The target is a YokE-like PH domain-containing protein from Enterococcus.

Target sequence: MNDFKQVFSQSQQFLILQAYIDSQLSSDELMNFTLLETVDEIPVVFYSAGVMIIDPAIDLDQFTHVFFPITKLELQQNETNLTLILFDRKLQFQFSEVEETKQVAEDLIYLYSNRE

Starting minibinder sequence: NRLLFRDEEDLKAELREEAEEILEEILREFPGASLEEIRFYAVFRGRQIFKEKYGGLMYYAYIFVEVLVDLVEEYFANQ

The two are predicted to dock like this:
């Protein structure tokens, strides 16, 4: 997995992901967002407007996403696993420790707790 | 102290020393490589290391890669 062709492809994917996020969020939003990766390696952006699930397209030039306004945040923690329920979807995230997982959940709740 | 939503510049400052160490390793492994080659190795290595360290906390890899790429650019600008 470390030949130049693989390194090049994986590095490009990550760089284009960064550029995509920069293009989708305003300057103010970029100052207060975070990024998690699901157990299926799907990037998920959490920011003031809501949640953006990024489709890891085969074509590096054509990322797309699905957006969910965060008015129905439901989190379920089972030890080191955190499940986010967004309408008809469940996103699973895995972390290293139970306290880390709890802190992630608290931080996400904090981001959206100031909404009406 | 929150784990997520940390100030970007504070996090970059915390990660800079590790990024400098990684860049030194890459330069030793690939002497004579071009800016573009070193940048791609840096992005690959940085993401790999931080995925092992932080798992689903992808923002840390996101910021680390930004720091590392900036250091690569600085290195080649001073050649």

All structures and outcomes here are computed rather than measured, with each substitution judged from a prediction of the interface.

## Variant 1: L4H and K51R

The binder's Leu4, in a loop, rests against target Thr34, Val104, Asp107 and Leu108, while Lys51 in helix 2 forms salt bridges with target Glu37 and Glu41. Predicted affinity falls far below that of the start, which is kept. The variant cannot be placed reliably on the target. Polar histidine may suit the largely hydrophobic patch poorly, though arginine could also contribute despite keeping the charge.

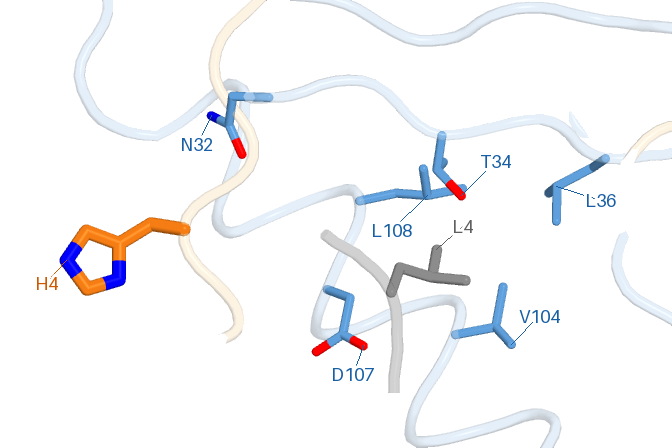
L4H overlaid on the starting pose near target Thr34, Val104, Asp107 and Leu108, with the old side chain gray, the new one orange and target residues blue. In every panel, a dashed line is a polar contact in that particular model; the description keeps to bonds found in a majority of the models.

## Variant 2: F44S and R47V

In binder helix 2, Phe44 touches target Val7 and Gln10, and Arg47 lies against target Phe14 while pairing with Glu37. This variant is a much poorer predicted binder, with no dependable pose. Shortening both side chains probably sacrifices packing and a salt bridge, but their shares cannot be separated.

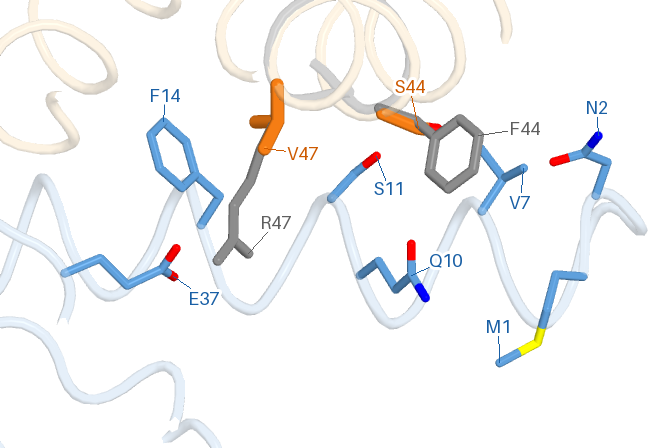
F44S and R47V on the starting pose, near target Val7, Gln10, Phe14 and Glu37.

## Variant 3: Y41E and L57F

Binder Tyr41, in helix 2, meets target Phe4 and Val7; the loop residue Leu57 meets target Phe95 and Glu100. Together the substitutions are expected to hurt badly, and the binding geometry becomes uncertain. Glutamate would put a charge against nonpolar side chains, and phenylalanine may crowd the loop.

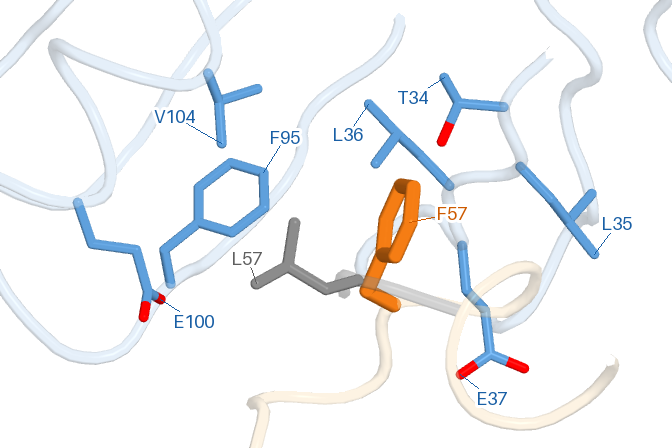
L57F on the starting pose, near target Leu36, Phe95 and Glu100.

## Variant 4: E8L and L57R

Glu8 in binder helix 1 only grazes target Leu30, whereas Leu57 sits against target Phe95 and Glu100. The variant scores far below the start, and no trustworthy pose emerges. Placing charged arginine beside target Phe95 is a plausible cause, although E8L is not cleared.

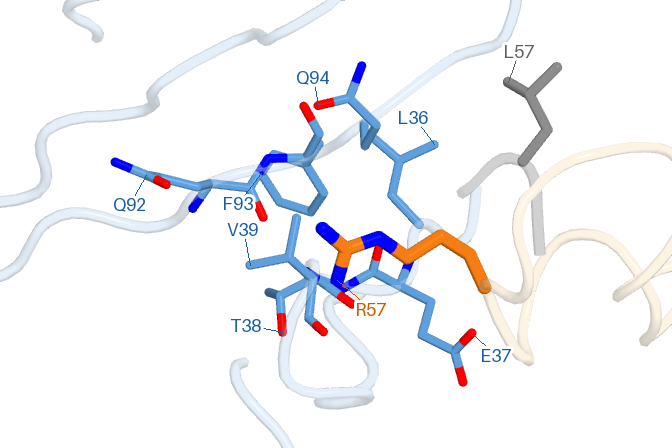
L57R on the starting pose, near target Leu36, Glu37 and Gln94.

## Variant 5: E8P and E66K

Both binder glutamates make only glancing contact, Glu8 with target Leu30 and Glu66, in helix 3, with target Gln18. Predicted affinity rises sharply, making this the best design so far, and both substitutions are carried forward.

Pro8 now nestles against target Met31, and Lys66 forms a salt bridge with target Asp22. Elsewhere, binder Glu37 reaches target Phe4, and binder Phe5 leaves target Asn32. Reversing the charge near Asp22 may turn repulsion into attraction, while proline may steady the beginning of helix 1. Either or both could explain the gain.

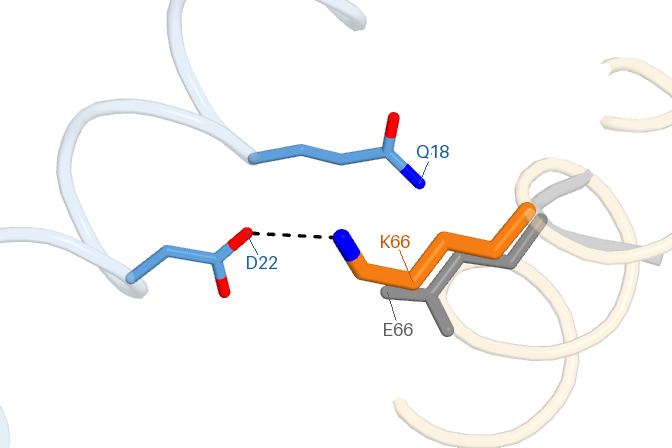
E66K beside target Gln18 and Asp22.

## Variant 6: F44Y

Binder Phe44 lies against target Val7 and Gln10, with a backbone hydrogen bond to Ser11. Adding a hydroxyl leaves predicted affinity about the same, so phenylalanine stays. Tyrosine makes the same contacts, suggesting that the shared ring does the work.

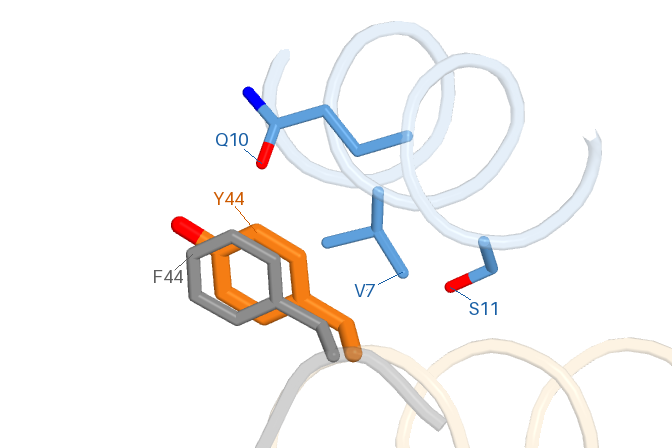
F44Y beside target Val7, Gln10 and Ser11.

## Variant 7: F40A

Phe40 in binder helix 2 presses against target Phe8, Ser11 and Leu15. With alanine, the modelled interaction gets stronger, and the substitution is kept. Ala40 touches target Phe4 and Phe8 and retains the backbone hydrogen bond to Ser11. The smaller side chain may let the helices settle together more comfortably: a large residue can make contacts without being the best fit.

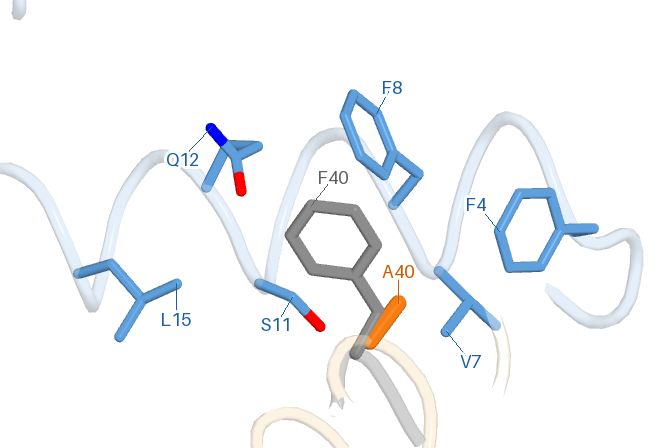
F40A among target Phe4, Phe8, Ser11 and Leu15.

## Variant 8: I49L and F50M

Neither Ile49 nor Phe50, both in binder helix 2, consistently touches the target. The variant is a better predicted binder and becomes the best design so far. The new residues make no lasting target contact either, so contacts do not explain the gain. A change in the binder's internal packing is one possibility.

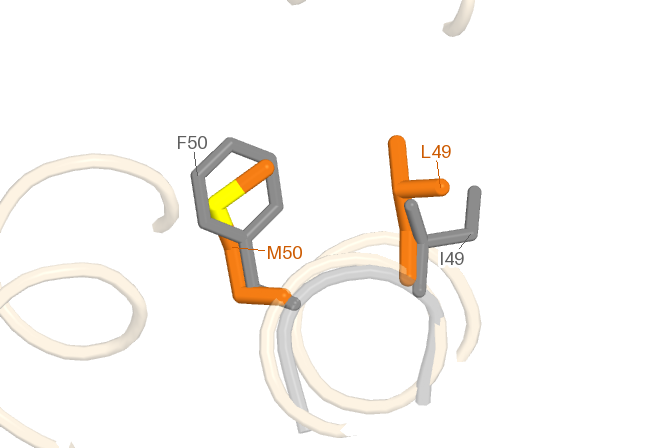
I49L and F50M, with no target residue near enough to be drawn.

## Variant 9: L57V

In the best design so far, binder Leu57 leans on target Phe95. Valine scores about level with it and is not adopted. Val57 keeps that contact and adds target Leu36, while binder Leu3 trades target Gln103 for Glu100. A compact aliphatic side chain seems sufficient here.

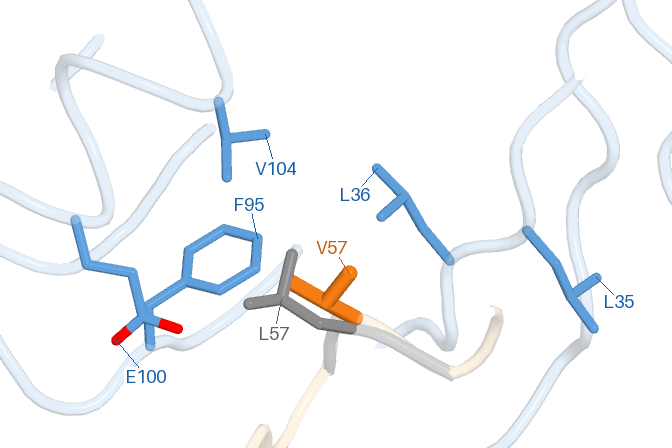
L57V near target Leu36, Phe95 and Glu100.

## Variant 10: A40L and M58K

Binder Ala40 touches target Phe4 and Phe8. Met58, in helix 3, is tucked among target Phe14, Leu35, Leu36, Glu37 and Pro43. The modelled interaction becomes much weaker, and the pair is dropped.

The binder shifts, and Lys58 retains only the backbone-to-backbone hydrogen bond with target Leu35. Leu40 touches target Phe8 and Ser11, but binder Glu36 loses target Phe8, and binder Glu37 and Tyr41 lose target Phe4. Lysine's charge probably suits the mostly nonpolar pocket poorly, and renewed bulk at position 40 may add to the cost.

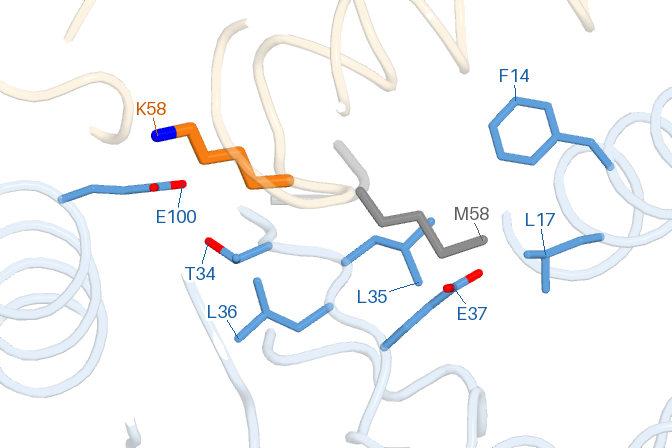
M58K near target Phe14, Leu35, Leu36 and Glu37.

## Variant 11: F5M and F44M

The binder's loop residue Phe5 contacts target Phe33, Thr34, Asp107, Leu108 and Leu111, while Phe44 covers target Val7 and Gln10. Predicted affinity falls steeply, leaving no reliable pose to inspect. Methionine is also hydrophobic, so the shape of a flat, rigid ring may matter at one or both sites.

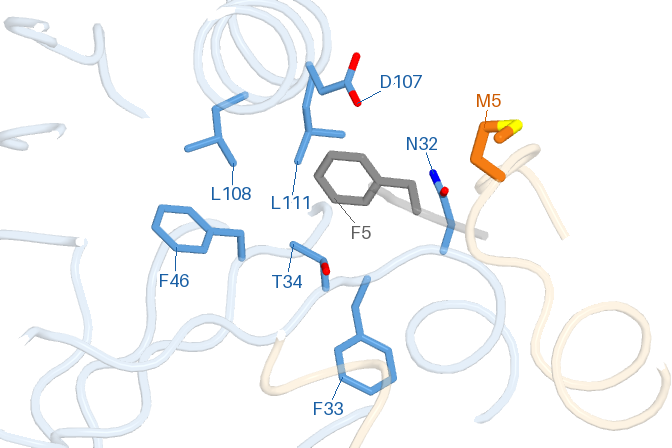
F5M on the earlier design's pose, near target Phe33, Thr34, Leu108 and Leu111.

## Variant 12: F44Y and K51Y

Binder Phe44 sits on target Val7 and Gln10, and Lys51 pairs with target Glu37 and Glu41. This combination scores far below the best design so far, and its placement is uncertain. Since F44Y alone was neutral in an earlier background, K51Y is the likelier cause: uncharged tyrosine cannot replace the salt bridges.

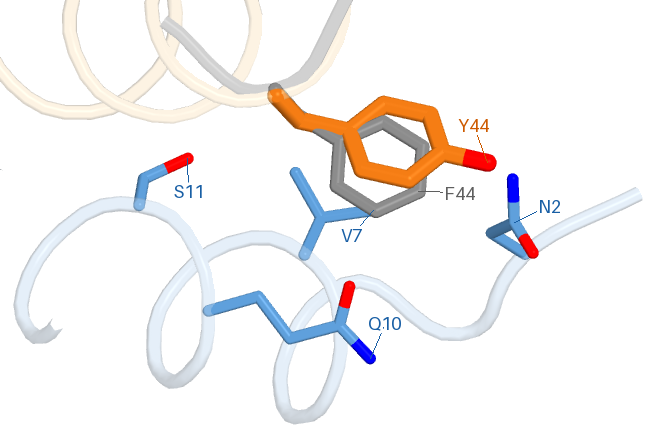
F44Y on the earlier design's pose, near target Val7, Gln10 and Ser11.

## Variant 13: L4Y and F44S

Binder Leu4 fits among target Thr34, Val104, Asp107 and Leu108, and Phe44 meets target Val7 and Gln10. The result is a far poorer predicted binder without a settled pose. Tyrosine may be too bulky for leucine's place, and serine would give up the ring's packing. F44S also appears in variant 2, but neither variant isolates it.

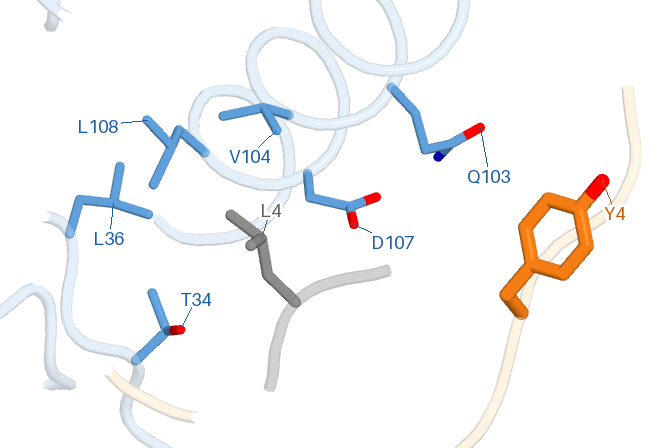
L4Y on the earlier design's pose, near target Thr34, Val104, Asp107 and Leu108.

## Variant 14: L57W and A61Y

Binder Leu57 contacts target Phe95, while Ala61 in helix 3 just brushes target Phe14 and Gln18. Enlarging both is expected to hurt greatly. No dependable contacts are available to explain why, but large rings on either side of binder Met58 could keep it from seating.

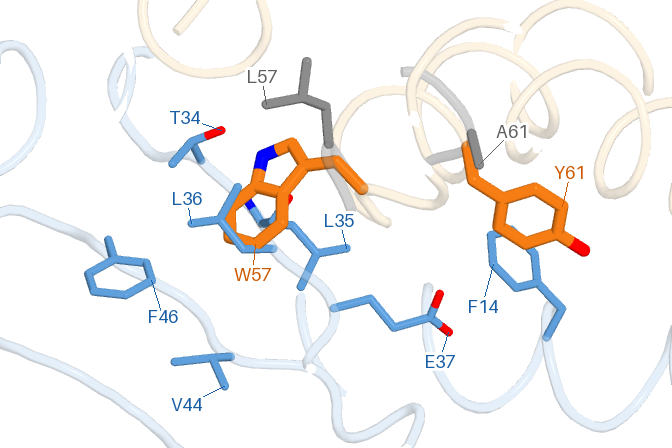
L57W and A61Y on the earlier design's pose, near target Phe14, Leu35, Leu36 and Glu37.

## Variant 15: P8D and Y59L

Binder Pro8 touches target Met31. Tyr59, in helix 3, lies along the target strand at Phe33, Thr34 and Leu35, sharing a backbone hydrogen bond with Leu35. The modelled interaction weakens drastically, and the binder has no clear position. Leucine may cover the strand less well than a ring, or aspartate may forfeit proline's packing and rigidity.

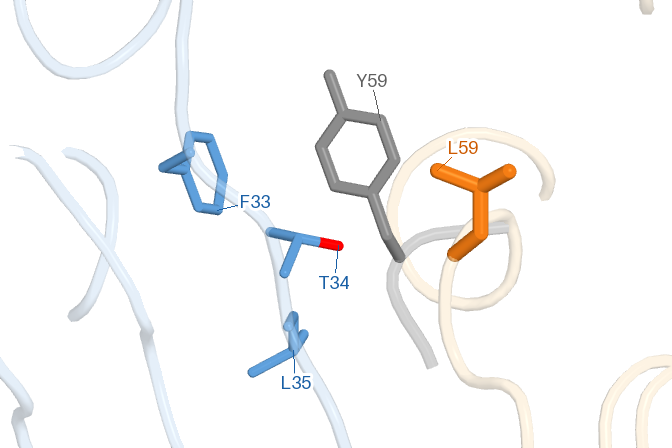
Y59L on the earlier design's pose, beside target Phe33, Thr34 and Leu35.

## Variant 16: M58R and K66R

Binder Met58 fills the pocket formed by target Phe14, Leu35, Leu36, Glu37 and Pro43, and Lys66 pairs with target Asp22. Predicted affinity falls a long way, so neither substitution is kept.

Arg66 preserves the salt bridge, but Arg58 merely skims target Leu35. Binder Phe5 also loses target Phe33 and Thr34, and Phe44 loses target Gln10, although Arg2 gains target Tyr110. As in variant 10, a charge at position 58 looks like the main problem, though it is never tested alone.

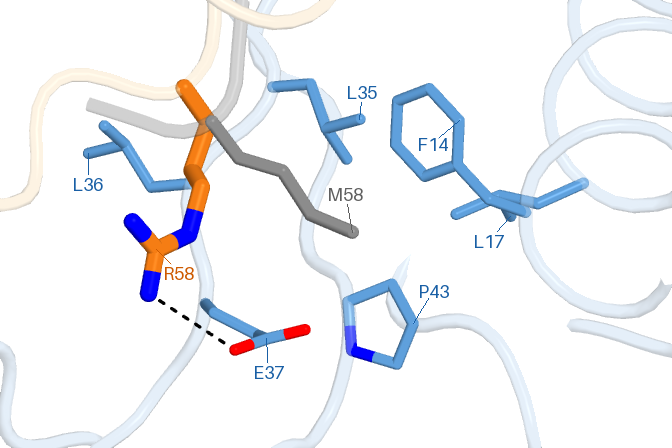
M58R near target Phe14, Leu35, Glu37 and Pro43.

## What the predictions favor

The best design overall is variant 8, which carries E8P, F40A, I49L, F50M and E66K and is a far better predicted binder than the start.

Final sequence: NRLLFRDPEDLKAELREEAEEILEEILREFPGASLEEIRAYAVFRGRQLMKEKYGGLMYYAYIFVKVLVDLVEEYFANQ

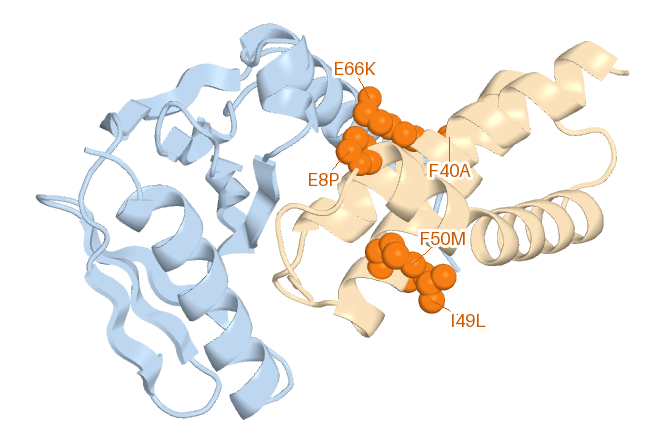
The final complex, with the target pale blue, the binder pale orange and side chains that differ from the start as orange spheres.

The predictions favor a closely fitted, largely hydrophobic interface. Binder Leu4 and Phe5 cover the patch around target Thr34 and Leu108. Met58 and Tyr59 combine side-chain packing with backbone hydrogen bonds to target Leu35. Against the target's helical surface, the preferred binder has a small residue at 40, a ring at 44 (phenylalanine or tyrosine), and further packing from Tyr41, Val43 and Tyr62.

Positive charge is favored where it meets an acid: binder Arg47 with target Glu37, Lys51 with target Glu37 and Glu41, and Lys66 with target Asp22. The binder's Pro8 and Lys66 are supported as a pair, as are Leu49 and Met50, and position 57 accepts leucine or valine.

The predictions argue against charge at binder position 58, large or charged residues at 57, and losing Leu4, the ring at 44 or the salt bridges at 51. These cautions come from paired substitutions, so each is less certain for a single position than for the pair.